# Redesigning a nanobody against a MarR family regulator

The target is a MarR family EPS-associated transcriptional regulator from Betaproteobacteria, possibly a single domain of it.

Target sequence: MAYCVQSLNAGAALDSISAEETHLRVLRLIEVNPEMSQRELAEALGVSLGKTNYCLKALLDRGLIKVQNFRNSKNKAAYAYYLTPEGMRRKAGLTAGFLKRKIAEYQLLKREIELLKAEAGRMTDTET

Starting nanobody (VHH, 117 residues): QVQLVESGGGLVQAGGSLRLSCAASGITFSDSAMAWYRQDPGKQRALVARIFRSGTTSYDDSVKGRFTISRDNAKNTVHLQMNSLKPEDTAVYYCNAIATEFVFAYWGQGTQVTVSS

Predicted starting complex, target first:
Amino acid sequence: MAYCVQSLNAGAALDSISAEETHLRVLRLIEVNPEMSQRELAEALGVSLGKTNYCLKALLDRGLIKVQNFRNSKNKAAYAYYLTPEGMRRKAGLTAGFLKRKIAEYQLLKREIELLKAEAGRMTDTET
Amino acid sequence: QVQLVESGGGLVQAGGSLRLSCAASGITFSDSAMAWYRQDPGKQRALVARIFRSGTTSYDDSVKGRFTISRDNAKNTVHLQMNSLKPEDTAVYYCNAIATEFVFAYWGQGTQVTVSS
């Protein structure tokens, strides 16, 4: 299973795809909302805080993201995540893989719709 | 196609109230994080309030206690109740959605809020 979801007993190929999609989701969330806390990221991902923490730690350890500490306008400690150049390259690669899989899904769905159209057309011919 | 349509903006006196609404279609609304952003002329959009699928909320400090974000999953709407309005709240307010599955961000066209002294 993906390093973010280690307790599941899914097959290795499905685990790899799920892990890559989870990486992409986290990287995209950070890019769009760099100031989300770990709790807010967990909420946005729809997963536990623990799983979110594992994902963030793995991305940090791999050098794909970094933390920028600062003081906000209320002089409170704050932080933001941001993608490193390696993180941007990884996001680009994950996006390409994701796009390839979605194109394949679309083509399969298109073929299924064509089969349904043919079935509906035969029913119309029967009526005539 | 995803659509976010804002309403409820307008002109109001300082100290007054407005209720912004955003109707969403073409997304799985109950799984989406919804937010309101504001944009001042020449500035980037800034977060005002966010509500997650769980109902958990987050607010910019400048609006805490005055603004309340809420969602109605049955009607696919998110609302921003804006009380005790100040002239500095004048901005274009945008509805934002982040679809959870693939993290696409969607934006409405914005609604003008003008608070007169």

Residues are numbered sequentially along each chain, without an antibody numbering scheme.

The site on the target is mostly helical. The nanobody's CDR2 faces M36 and a partly acidic stretch comprising E40, E43, A44 and L45. CDR3 lies against the target's R25, R28, L29, F98 and K102, while the framework reaches its N33 and K74.

Every structure and outcome here reflects a prediction model's view of the interface, and none is a laboratory measurement. Each round mutates the best design so far and is compared with it.

## Round 1: T56→K/V103→D

In CDR2, T56 hydrogen-bonds to and rests against the target's E43. In CDR3, V103 contacts the target's R25, R28 and L29, with a backbone hydrogen bond to R28.

Predicted binding is far weaker, and no reliable pose emerges. Both new charges look complementary to their neighbours, but aspartate may be costly where valine covered nonpolar surface. The two effects cannot be separated.

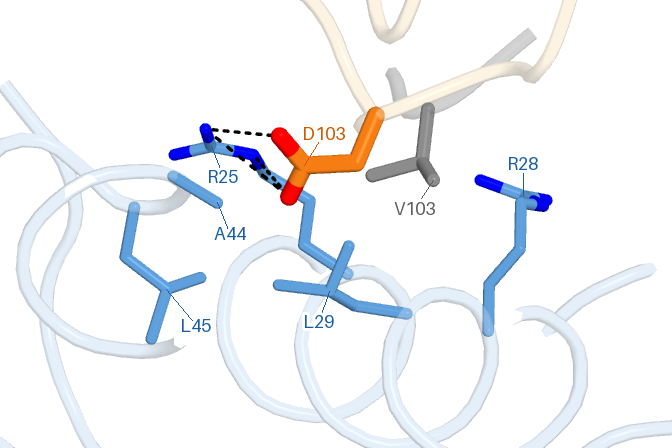
V103→D beside the target's R25, R28 and L29, with the old side chain gray, the new one orange and target residues blue. These views use one predicted model apiece and draw its polar contacts as dashes; the text counts only contacts that most of the models share.

## Round 2: T56→D

This time only T56, the partner of the target's E43, changes.

The mutation is expected to reduce affinity sharply, leaving the binder's placement uncertain. Aspartate probably repels the glutamate that threonine could hydrogen-bond to.

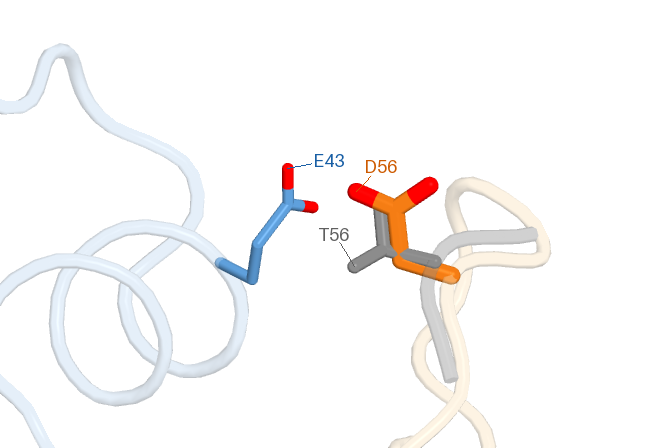
T56→D next to the target's E43.

## Round 3: F52→Y/I98→V

CDR2's F52 lies across the target's M36, E40, E43 and A44. CDR3's I98 only grazes the target's L29 and N33.

Though conservative, the pair is predicted to be strongly deleterious, with no dependable pose. Tyrosine's hydroxyl may fit poorly, or valine may leave a gap.

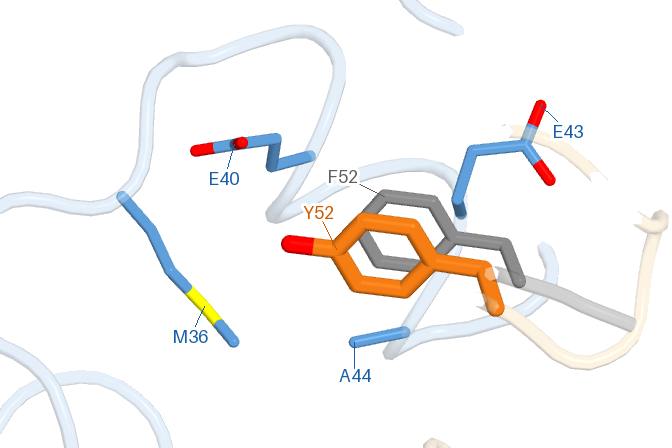
F52→Y among the target's M36, E40, E43 and A44.

## Round 4: S54→L

S54 in CDR2 hydrogen-bonds to the target's E43.

Leucine is predicted to impair binding severely, and the model cannot settle on a complex. Losing the hydroxyl plausibly removes an anchor that the starting interface relies on.

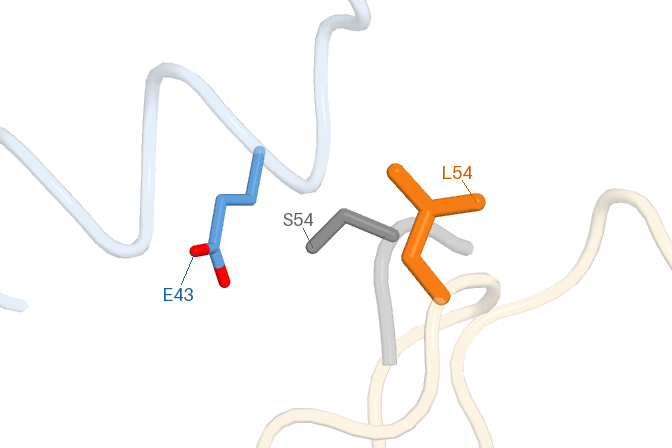
S54→L near the target's E43.

## Round 5: S54→L/T100→M

The same replacement of S54 now accompanies one in CDR3, where T100 just brushes the target's R25 and A44.

Predicted binding is stronger, and this becomes the best design so far. L54 makes no consistent contact, but M100 nestles against the target's L29, A44 and L45. Elsewhere, I98 settles onto the target's L29, framework D61 gains a salt bridge to its K76, and F52 leaves its M36.

Comparison with round 4 credits methionine, whose long, flexible side chain probably fills a hydrophobic patch well enough to outweigh the lost hydrogen bond.

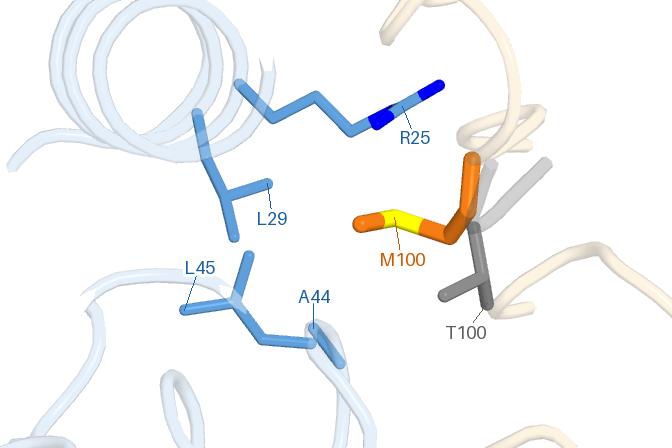
T100→M with the target's R25, L29, A44 and L45.

## Round 6: F52→L/R53→W

F52 now covers the target's E40, E43 and A44. Its CDR2 neighbour R53 hydrogen-bonds to the target backbone at A44 and L45.

This variant is far inferior by the score and lacks a credible pose. Losing the ring's broad face could be responsible, as could crowding by tryptophan.

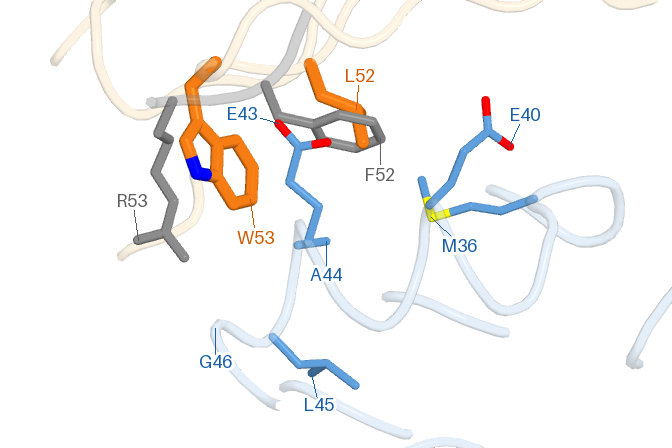
F52→L/R53→W facing the target's E40, E43, A44 and L45.

## Round 7: F52→G/F102→N

F52 changes along with CDR3's F102, which leans on the target's F98 and K102 and makes a backbone hydrogen bond to its R28.

The pair is expected to reduce affinity greatly, and the pose becomes unreliable. Removing both rings likely strips nonpolar contact from both loops.

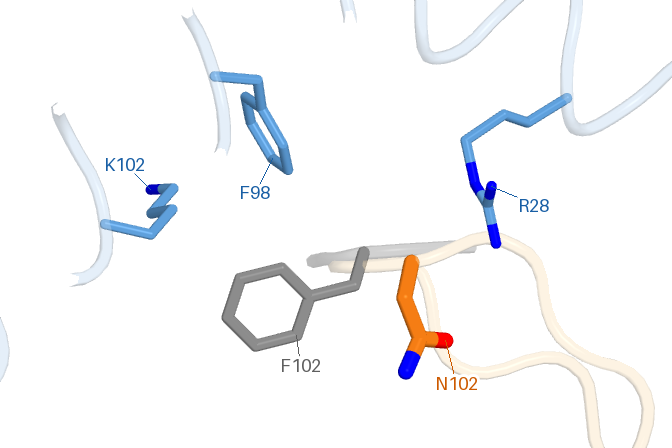
F102→N, overlaid on the earlier design's pose, with the target's R28, F98 and K102.

## Round 8: R53→Q

R53, which bonds to the target backbone at A44 and L45, changes alone.

Glutamine is predicted to improve binding and is carried forward. Q53 keeps only the bond to A44, and D61 loses its salt bridge to the target's K76, so the contacts do not explain the gain. A shorter, neutral hydrogen-bond donor may simply be easier to accommodate.

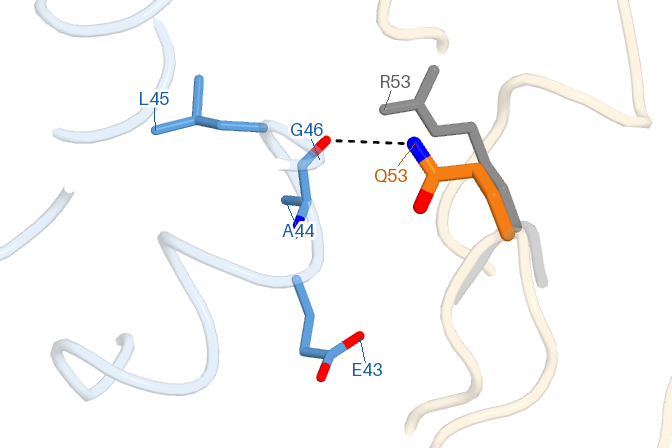
R53→Q beside the target's A44 and L45.

## Round 9: Q53→G/F102→Q

Q53 bonds to the backbone of the target's A44, while F102 sits against its F98 and K102.

Predicted binding is much weaker, with no trustworthy arrangement of the chains. Glycine offers no side-chain donor and glutamine is a polar substitute for a ring, so either could contribute.

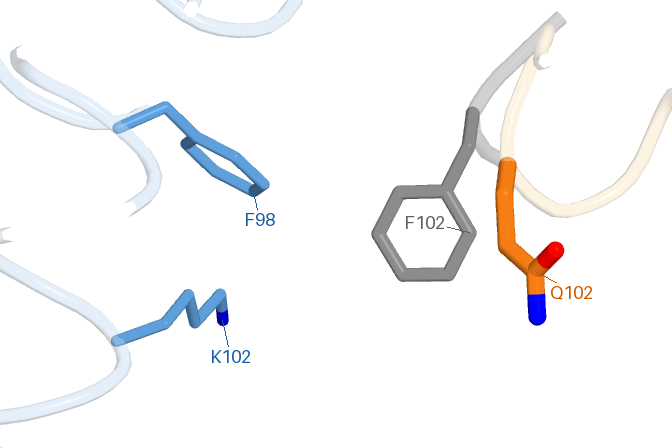
F102→Q near the target's F98 and K102.

## Round 10: M100→I/E101→W

M100 contacts the target's L29, A44 and L45. E101, also in CDR3, now forms salt bridges with the target's R25 and K102, and both binder residues make backbone hydrogen bonds to R25.

The combination is predicted to be highly deleterious and yields no convincing pose. Branched isoleucine may lack methionine's reach, while tryptophan adds bulk and removes the charge.

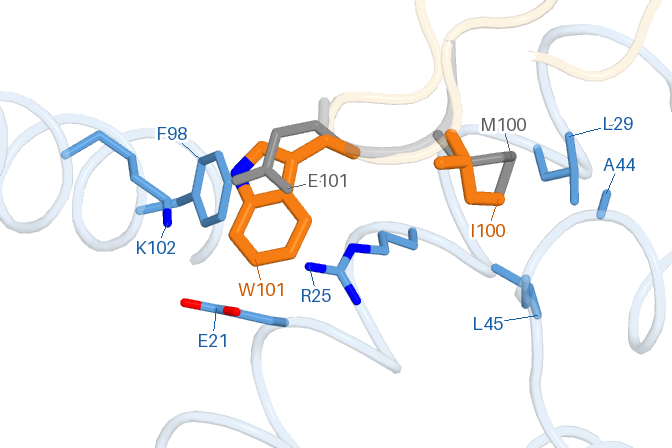
M100→I/E101→W among the target's R25, L29, A44, L45 and K102.

## Round 11: I98→Y

I98 rests on the target's L29.

Tyrosine is predicted to impair binding badly, leaving the docking unresolved. Its large ring probably crowds a space suited to isoleucine.

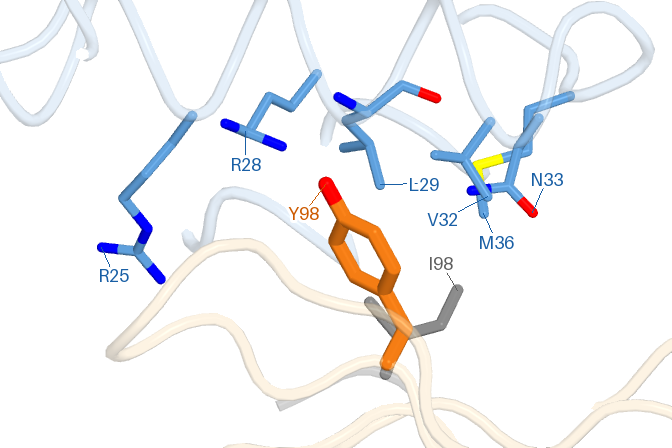
I98→Y with the target's L29, V32 and N33.

## Round 12: F52→L/M100→L

F52 covers the target's E40, E43 and A44, and M100 spans its L29, A44 and L45.

The double mutant is inferior by the score, although it holds a pose. L52 loses A44, and L100 retains only L45. CDR2 appears to shift: L54 and G55 gain backbone hydrogen bonds to the target's E43, while S58 loses its bond to E40. Leucine seems to cover less surface at both positions, so hydrophobicity alone may not suffice.

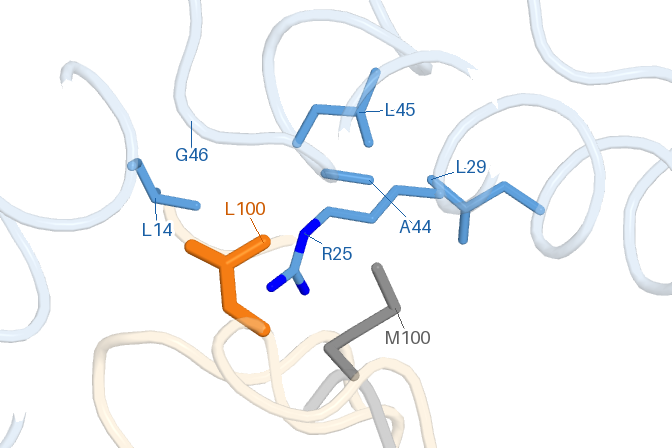
M100→L beside the target's L29, A44 and L45.

## Round 13: T56→I/V103→T

T56 bonds to the target's E43, and V103 lies against its R25, R28 and L29.

These mutations are expected to reduce affinity. I56 touches E43 without a hydrogen bond, while T103 keeps R28 and L29 but loses R25. The binder's A105 gains contact with the target's V32, and E101 loses its salt bridge to R25. Removing a useful hydroxyl or adding one to a nonpolar contact could each explain the decline.

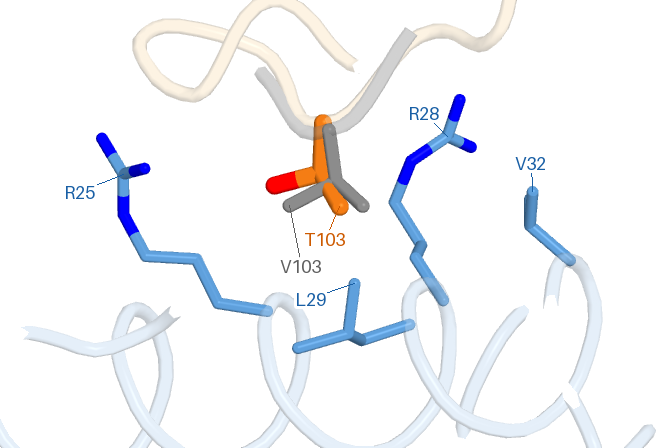
V103→T among the target's R25, R28, L29 and V32.

## Round 14: F52→T/F102→L

F52, over the target's E40, E43 and A44, is again replaced together with F102, the partner of its F98 and K102.

Predicted binding is far weaker, and no firm pose is found. The smaller side chains probably leave both surfaces underfilled.

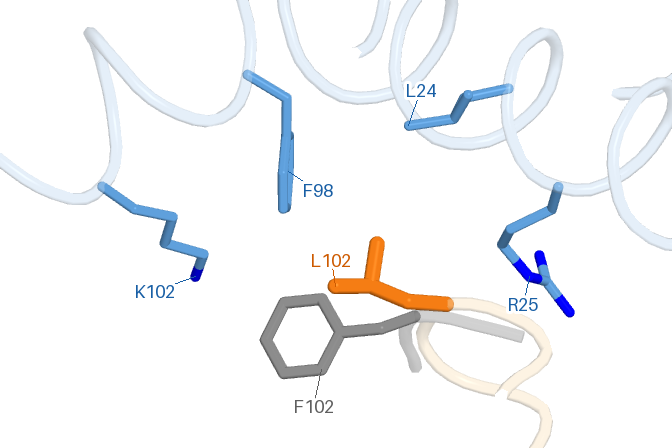
F102→L near the target's F98 and K102.

## Round 15: F102→L

Here F102 changes alone, testing its contact with the target's F98 and K102.

The mutation is predicted to be deleterious. L102 keeps F98 and the backbone bond to R28 but loses K102, suggesting that the ring helps span both side chains. The larger drop in round 14 implicates T52 as an additional cost.

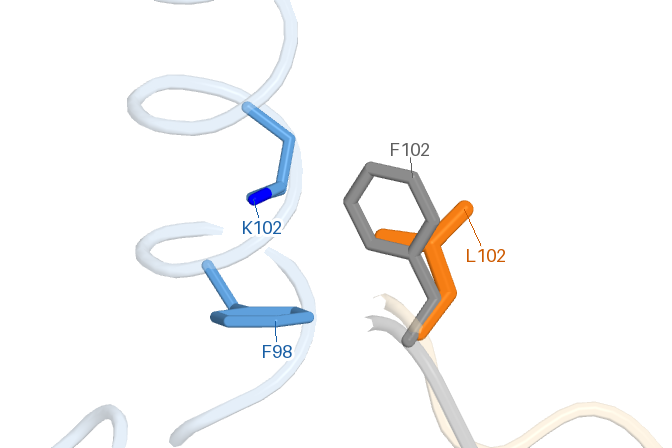
F102→L on its own, with the target's F98 and K102.

## Round 16: S58→V/V103→I

CDR2's S58 hydrogen-bonds to the target's E40, and V103 contacts its R25, R28 and L29.

The pair is expected to enhance affinity and becomes the best design so far. V58 trades the hydrogen bond for packing against E40, and I103 keeps all of valine's partners. D61 leaves the target's K74 and regains its salt bridge to K76, while E101 loses both salt bridges. Fuller contact with the carbon portions of charged side chains may explain the gain, though neither mutation is tested alone.

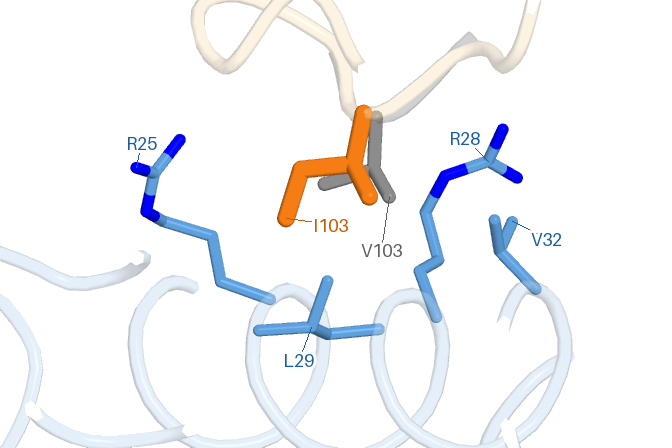
V103→I against the target's R25, R28, L29 and V32.

## Round 17: F52→E

F52 still lies on the target's E40, E43 and A44.

Glutamate is predicted to impair binding drastically, with no well-defined complex. It removes the ring and likely brings a repulsive charge close to two target glutamates.

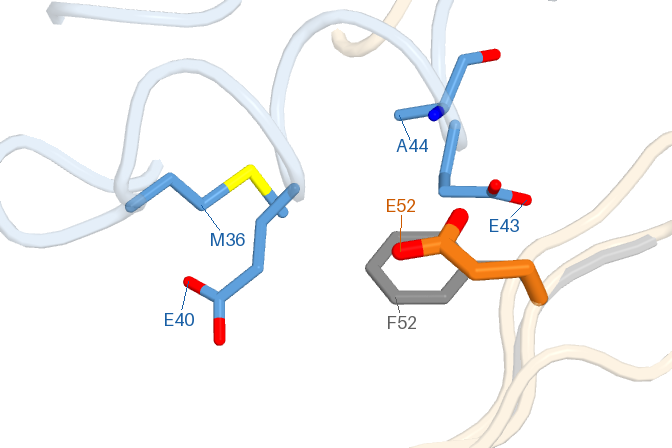
F52→E, overlaid on the earlier design's pose, with the target's M36, E40, E43 and A44.

## The final design

The best design overall comes from round 16 and carries R53→Q/S54→L/S58→V/T100→M/V103→I. Its predicted binding is far stronger than that of the starting design, and the modelled interface is moderately confident.

Final sequence: QVQLVESGGGLVQAGGSLRLSCAASGITFSDSAMAWYRQDPGKQRALVARIFQLGTTVYDDSVKGRFTISRDNAKNTVHLQMNSLKPEDTAVYYCNAIAMEFIFAYWGQGTQVTVSS

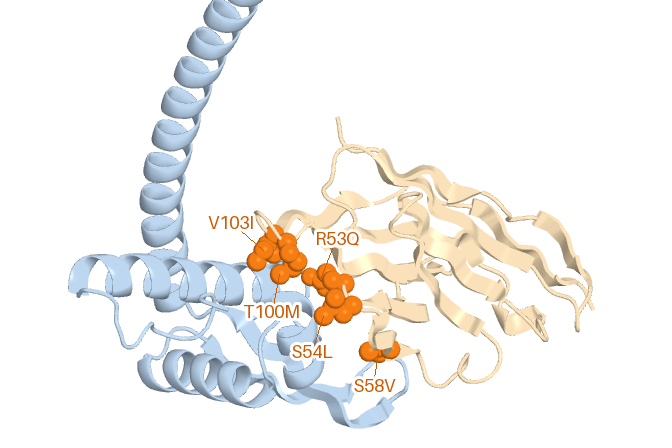
The final complex, with the target pale blue, the binder pale orange and side chains that differ from the start as orange spheres.

## What this target wants from a binder

In CDR3, the predictions favor well-fitted nonpolar side chains: methionine at 100 for the target's L29, A44 and L45, isoleucine at 98 for L29 and V32, and phenylalanine at 102 for F98 and K102. Isoleucine at 103 suits R25, R28 and L29, though its support comes paired with valine at 58.

In CDR2, they favor phenylalanine at 52 over the target's E40, E43 and A44, with neutral hydrogen-bond donors nearby: glutamine at 53 for the A44 backbone and threonine at 56 for E43. L54 is carried along without evidence that it helps. In the framework, Y37 bonds to the target's N33, and D60 and D61 pair with its K74 and K76, but these positions are untested.

The predictions argue against acidic residues at binder positions 52 and 56, a bulky ring at 98, and giving up either phenylalanine. Variants with polar residues at 102 or 103 also fare poorly, although each includes a second mutation.